A nanobody against the helical face of a Sphingobacterium DUF4890 protein

A phenylalanine stands out from one helix of the target, an aromatic ring among charged and polar neighbours. The target is a DUF4890 domain-containing protein from an unclassified Sphingobacterium, possibly one domain of it, and the binder is a nanobody. All structures and binding effects described here come from computation, and none has been measured.

Target sequence: MKKLLSIAFAAALTVGVASAQETKPAERDYFIAKNVTESIVKSLTEKLALTKPQQDSIAKHVLISAKQETDILEAQGVAIKTKREQQEANLKARTAKVKTFLTKEQLDKWAKISKEEEEEEN

Starting nanobody: QVQLQESGGGLVQPGGSLRLSCAASGSTSSILFMGWYRQVPGKERELVATISTSGSTYFADSARGRFTISRGNAKNTVYLQMNNLKPEDTAVYYCWSILSKGYLTETWGQGTQVTVSS

Numbering runs sequentially along each chain and follows no antibody scheme. The ring is the target's Phe31, met by the binder's Phe33 from CDR1 and Thr50, Ser56 and Tyr58 from CDR2. The binder's CDR3 reaches other helical residues, including the target's Glu69 and Gln87. Each variant is compared with the template, the best design up to that point.

Methionine in place of the binder's Tyr103, in CDR3, is predicted to be tolerated, with little change in rank. Tyrosine lies against the target's Arg84, Gln87 and Leu91; methionine keeps Gln87 and Leu91 and exchanges Arg84 for Glu88. The position evidently can do without a ring, but the change is not kept.

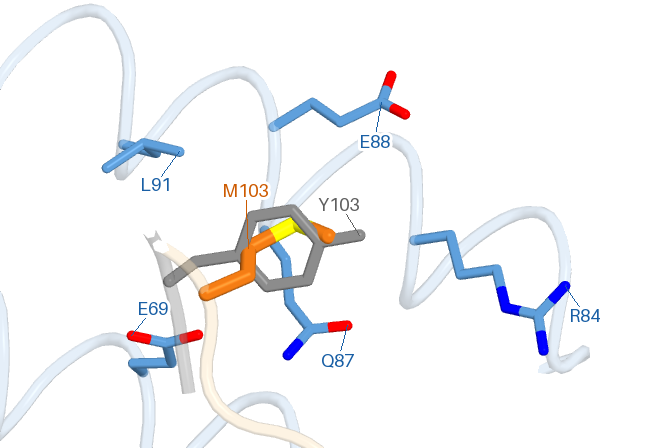
Methionine in place of Tyr103 near the target's Arg84, Gln87, Glu88 and Leu91, with the old side chain gray, the new one orange and target residues blue. The close-ups each come from a single predicted structure, whose polar contacts are dashed; the text goes by what most predictions agree on, which may be fewer bonds.

Phenylalanine in place of the same Tyr103 ranks worse. Only a hydroxyl is removed, yet the nanobody can no longer be placed reliably. The hydroxyl may help a ring sit among polar neighbours, although no hydrogen bond from it is seen.

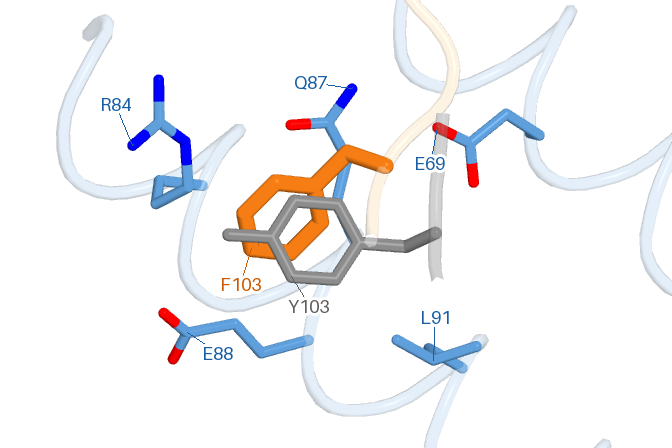
Phenylalanine in place of Tyr103, with the target's Arg84, Gln87, Glu88 and Leu91.

Isoleucine in place of the binder's Leu32 in CDR1, with asparagine for Ser56 and valine for Thr57 in CDR2, leaves the rank about level. Residues 32 and 57 only graze the target before and after. Asparagine, small and polar like serine, preserves the contact with the target's Phe31 and the hydrogen bond to its Asn35. The template stands.

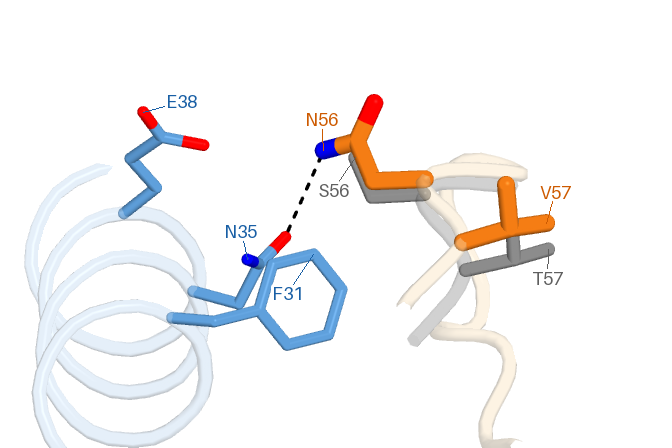
Asparagine in place of Ser56 and valine in place of Thr57, with the target's Phe31, Asn35 and Glu38.

Isoleucine in place of the binder's Tyr103 is predicted to strengthen binding greatly, and this variant becomes the template. Contact moves from the target's Arg84 to Glu88, while Gln87 and Leu91 are retained. Methionine reaches the same residues without benefit, so the partners alone do not explain the gain. A compact, branched side chain may fit this surface more closely and give up less freedom on binding.

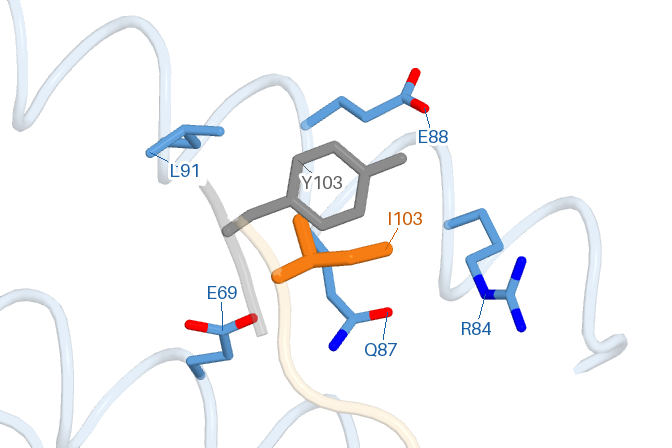
Isoleucine in place of Tyr103, with the target's Arg84, Gln87, Glu88 and Leu91.

With leucine in place of the binder's Ile98, also in CDR3, the design ranks higher and is carried forward. Isoleucine rests against the target's Ile32, whereas leucine only brushes Ile32 and Leu73. Both suit these nonpolar neighbours, and the lighter contact does not account for the improvement.

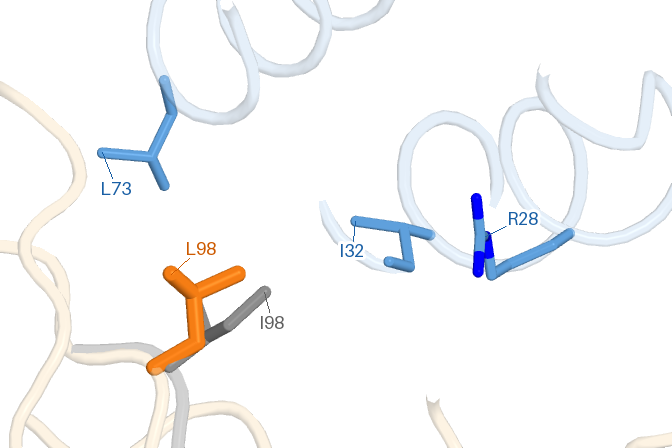
Leucine in place of Ile98, with the target's Arg28, Ile32 and Leu73.

Tyrosine in place of the binder's Ile103, restoring the original residue, is expected to give a weaker binder. The ring keeps the target's Gln87 but loses Glu88 and Leu91, supporting the inference that isoleucine has the more suitable shape.

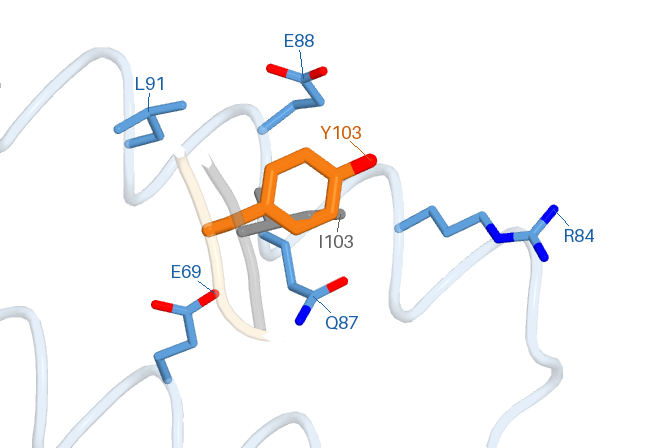
Tyrosine in place of Ile103, with the target's Gln87, Glu88 and Leu91.

Leucine in place of the binder's Tyr58, in CDR2, ranks far lower. Tyrosine spreads across the target's Glu27, Arg28 and Phe31, and the variant has no dependable binding mode. With the rest of CDR2 as it stands, the smaller side chain may cover too little of this patch.

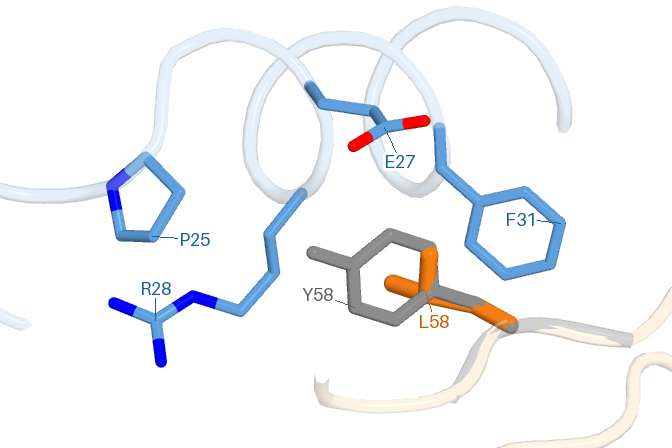
Leucine in place of Tyr58, laid onto the earlier design's pose beside the target's Glu27, Arg28 and Phe31.

Phenylalanine in place of the binder's Ser56 is predicted to weaken binding. It touches the target's Phe31, as serine does, but the binder's Thr50 loses its own contact with that ring. Bulk here probably disturbs the surrounding fit more than an aromatic pairing can repay.

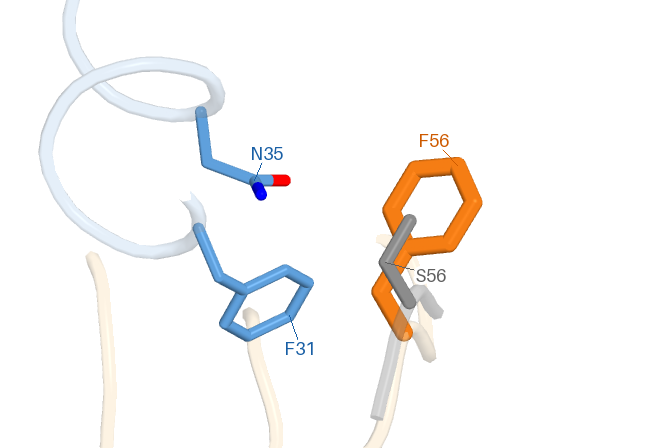
Phenylalanine in place of Ser56, with the target's Phe31 and Asn35.

Glutamate in place of the binder's Tyr58 is predicted to be severely damaging. No reliable arrangement of the complex emerges. Although the target's Arg28 offers an opposite charge, a carboxylate would also lie near its Glu27 and make a poor cover for Phe31, which may explain the loss.

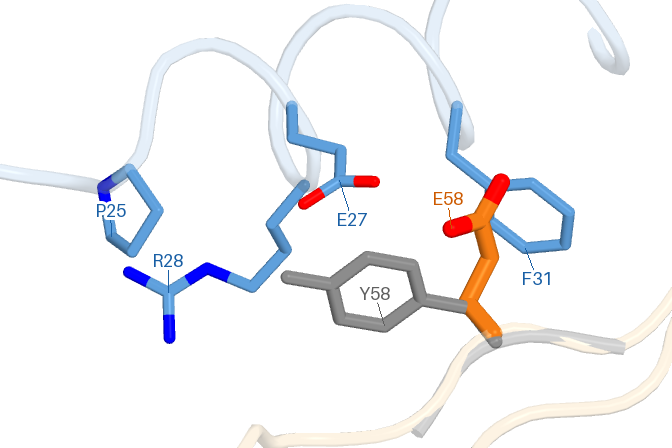
Glutamate in place of Tyr58, laid onto the earlier design's pose beside the target's Glu27, Arg28 and Phe31.

Tyrosine in place of the binder's Leu104, in CDR3, ranks much worse. Leucine nestles against the target's Val36, Glu69 and Leu73, while its backbone forms hydrogen bonds to Glu69 and Gln87. The variant's position on the target is uncertain; plausibly, the ring cannot fit without pulling that backbone from its partners.

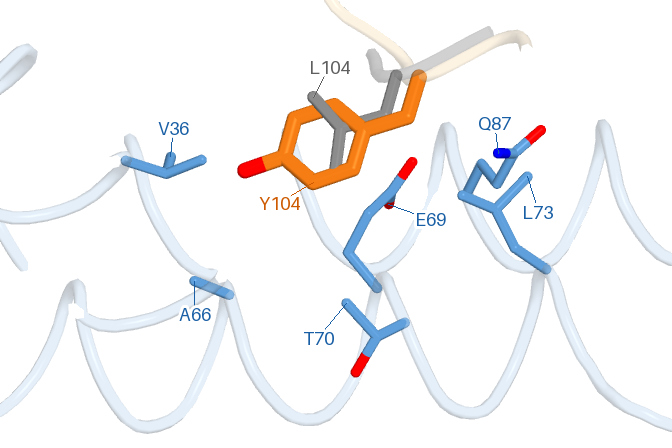
Tyrosine in place of Leu104, with the target's Val36, Glu69, Leu73 and Gln87.

Valine in place of the binder's Thr57, now alone, is predicted to be neutral and is not adopted. These similarly shaped side chains both skim the target's Phe31. The binder's Ile103 loses contact with the target's Glu88 at no evident cost.

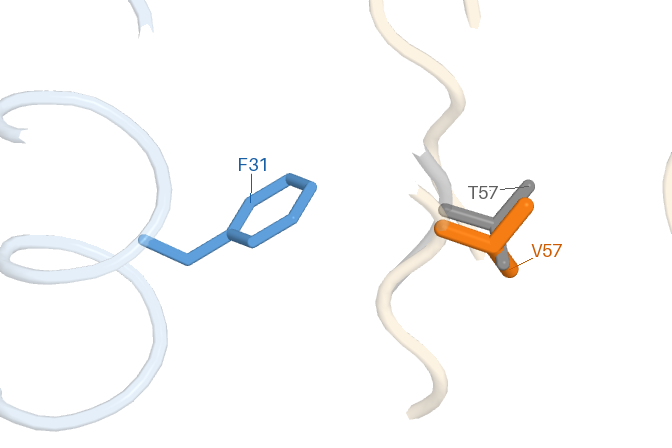
Valine in place of Thr57, with the target's Phe31.

Leucine in place of the binder's Ser56 is expected to make a much weaker binder. Leucine makes only glancing contact with the target's Phe31 and Asn35. Meanwhile the binder's Thr50 comes away from Phe31, and its Ser52 loses both packing and a hydrogen bond to Asn35. As with phenylalanine, a large nonpolar group seems to unseat its neighbours.

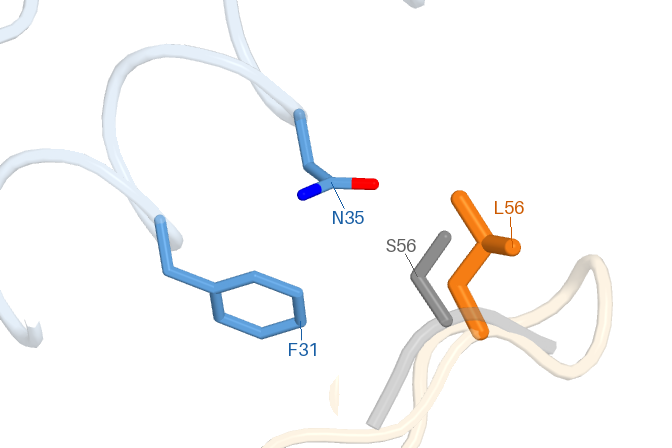
Leucine in place of Ser56, with the target's Phe31 and Asn35.

Asparagine in place of each of the binder's Phe33, Lys101 and Leu104 sends the rank sharply lower, leaving no trustworthy model of the complex. In the template, Phe33 lies against the target's Phe31, Ile32 and Asn35, Lys101 forms a salt bridge with its Glu121, and Leu104 sits between Val36, Glu69 and Leu73. A short, neutral amide supplies neither the nonpolar surface nor the charge, but the cost cannot be divided among the changes.

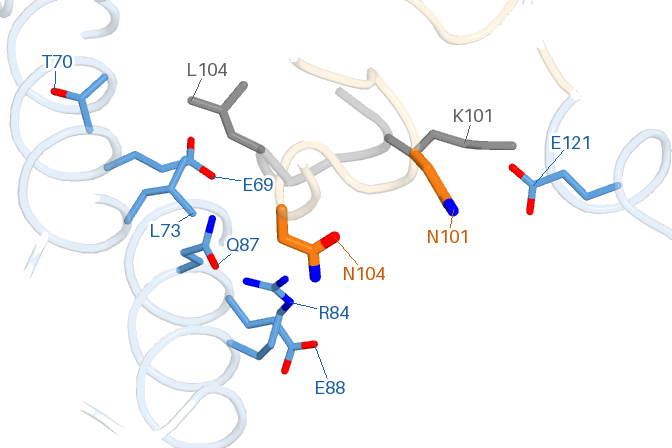
Asparagine in place of Leu104 and Lys101, laid onto the earlier design's pose near the target's Glu69, Leu73, Gln87 and Glu121.

Leucine in place of the binder's Ser100, in CDR3, is predicted to be advantageous and enters the template. Serine has no lasting contact with the target, whereas leucine reaches its Ile40. The binder's Leu32 also settles against the target's Ser39, although its Ser52 packs less against Asn35. The gain probably comes from covering nonpolar surface that serine leaves unused.

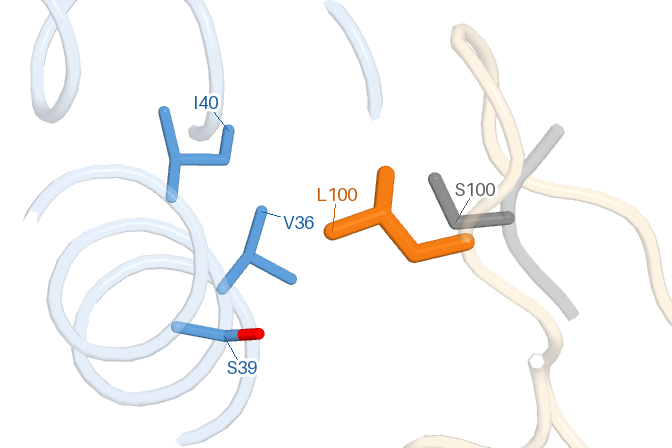
Leucine in place of Ser100, with the target's Val36, Ser39 and Ile40.

Aspartate in place of the binder's Ser52, in CDR2, ranks worse. It keeps the hydrogen bond to the target's Asn35 and adds packing there, but the nanobody shifts. The binder's Tyr37 gains a hydrogen bond to the target's Arg28, while its Thr50 leaves Phe31. The new contacts apparently fail to offset the altered seating, or the cost of a charge close to the ring.

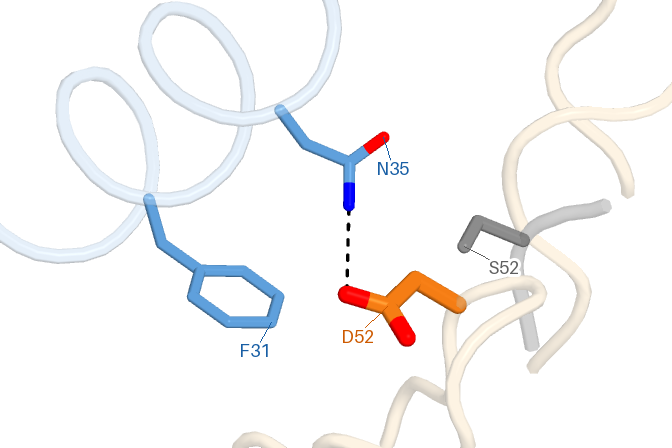
Aspartate in place of Ser52, with the target's Phe31 and Asn35.

Leucine in place of the binder's Tyr58, with glycine for Ile103 and glutamine for Thr105, is predicted to weaken binding greatly. The complex cannot be modelled with confidence. Leucine at 58 is already costly alone, and glycine removes the side chain that meets the target's Gln87, Glu88 and Leu91. Thr105 has only a faint contact with the target's Arg84 to lose. The individual shares remain unknown.

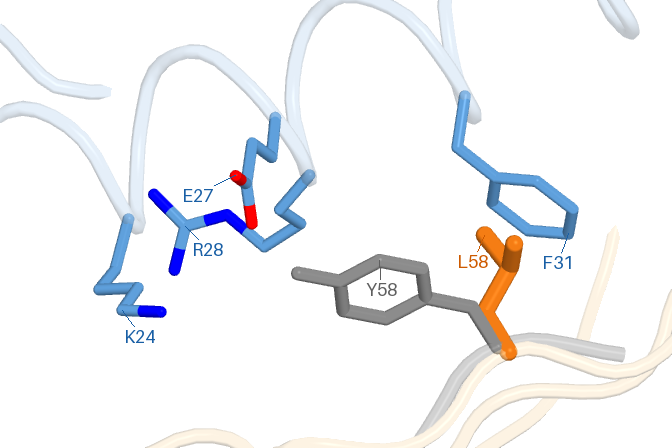
Leucine in place of Tyr58, laid onto the earlier design's pose beside the target's Lys24, Glu27, Arg28 and Phe31.

Valine in place of the binder's Ser52, with aspartate for Ser56 and leucine for Tyr58, ranks better, and all three are carried forward. Valine gives up the hydrogen bond to the target's Asn35 and packs against both Asn35 and Phe31. Aspartate stays on Phe31 and forms a salt bridge with the target's Lys34, despite the like charge of nearby Glu38. Leucine now covers Glu27, Arg28 and Phe31 as tyrosine does. Elsewhere, the binder's Phe33 gains the target's Val36, and its Trp96 and Leu98 close on the target's Ile32. No single change can take the credit, but a leucine that ranks far lower alone is accommodated here, suggesting that these CDR2 positions fit the helix as a unit.

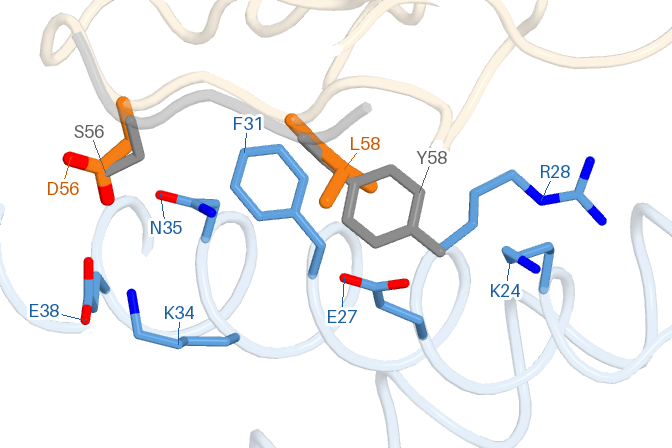
Leucine in place of Tyr58 and aspartate in place of Ser56, with the target's Glu27, Arg28, Phe31, Lys34 and Glu38.

Phenylalanine in place of the binder's Leu104 is predicted to be highly damaging. Leucine's fit against the target's Val36, Glu69 and Leu73, with backbone bonds to Glu69 and Gln87, gives way to an uncertain placement. Since tyrosine fares similarly, the difficulty is probably the size and shape of the ring rather than a hydroxyl.

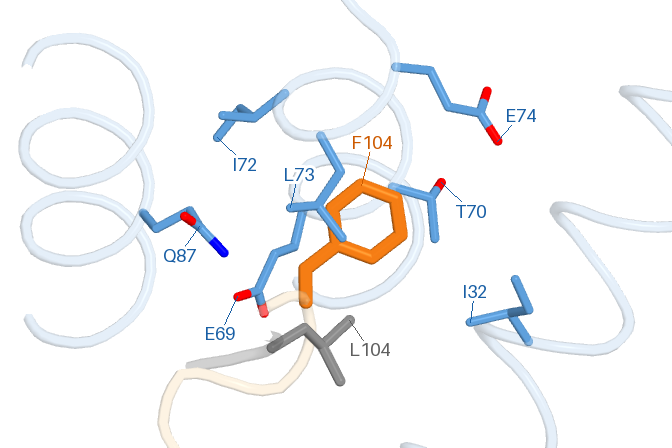
Phenylalanine in place of Leu104, laid onto the earlier design's pose among the target's Ile32, Glu69, Leu73 and Gln87.

The best design overall carries the changes to Val52, Asp56, Leu58, Leu98, Leu100 and Ile103. It ranks far higher than the starting nanobody, and its interface is predicted with confidence.

Final nanobody: QVQLQESGGGLVQPGGSLRLSCAASGSTSSILFMGWYRQVPGKERELVATIVTSGDTLFADSARGRFTISRGNAKNTVYLQMNNLKPEDTAVYYCWSLLLKGILTETWGQGTQVTVSS

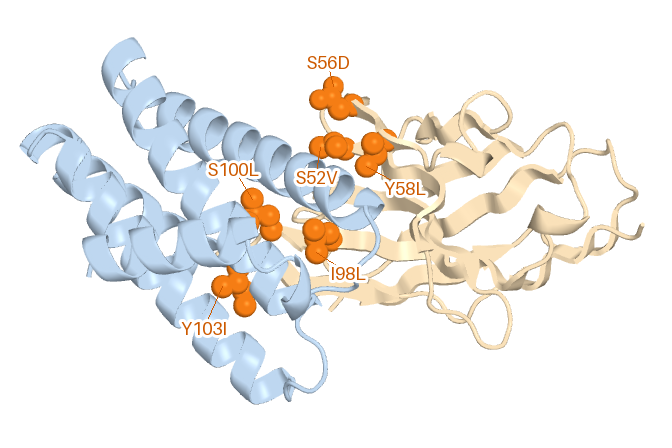
The final complex, with the target pale blue, the binder pale orange and the side chains that differ from the start as orange spheres.

The predictions favor a binder that encloses the target's Phe31 closely, here with Phe33, Thr50, Val52, Asp56 and Leu58. Binder position 56 suits a small polar side chain, and an acidic one can reach the target's Lys34. Position 58 needs tyrosine, or leucine when accompanied by valine at 52 and aspartate at 56.

In CDR3, the predictions favor aliphatic side chains: leucine at 98 against the target's Ile32, leucine at 100 against Val36 and Ile40, and isoleucine at 103 against Gln87, Glu88 and Leu91. Leucine at 104 should stay, with its backbone bonded to the target's Glu69 and Gln87. Polar links from the binder's Tyr37, Lys101 and Gly102 backbone to the target's Arg28, Glu121 and Arg94, respectively, complete the modelled interface, though none is tested alone. The changes to avoid, by these predictions, are aromatic rings at binder positions 103 and 104, large nonpolar groups at 56, and acidic side chains at 52 and 58.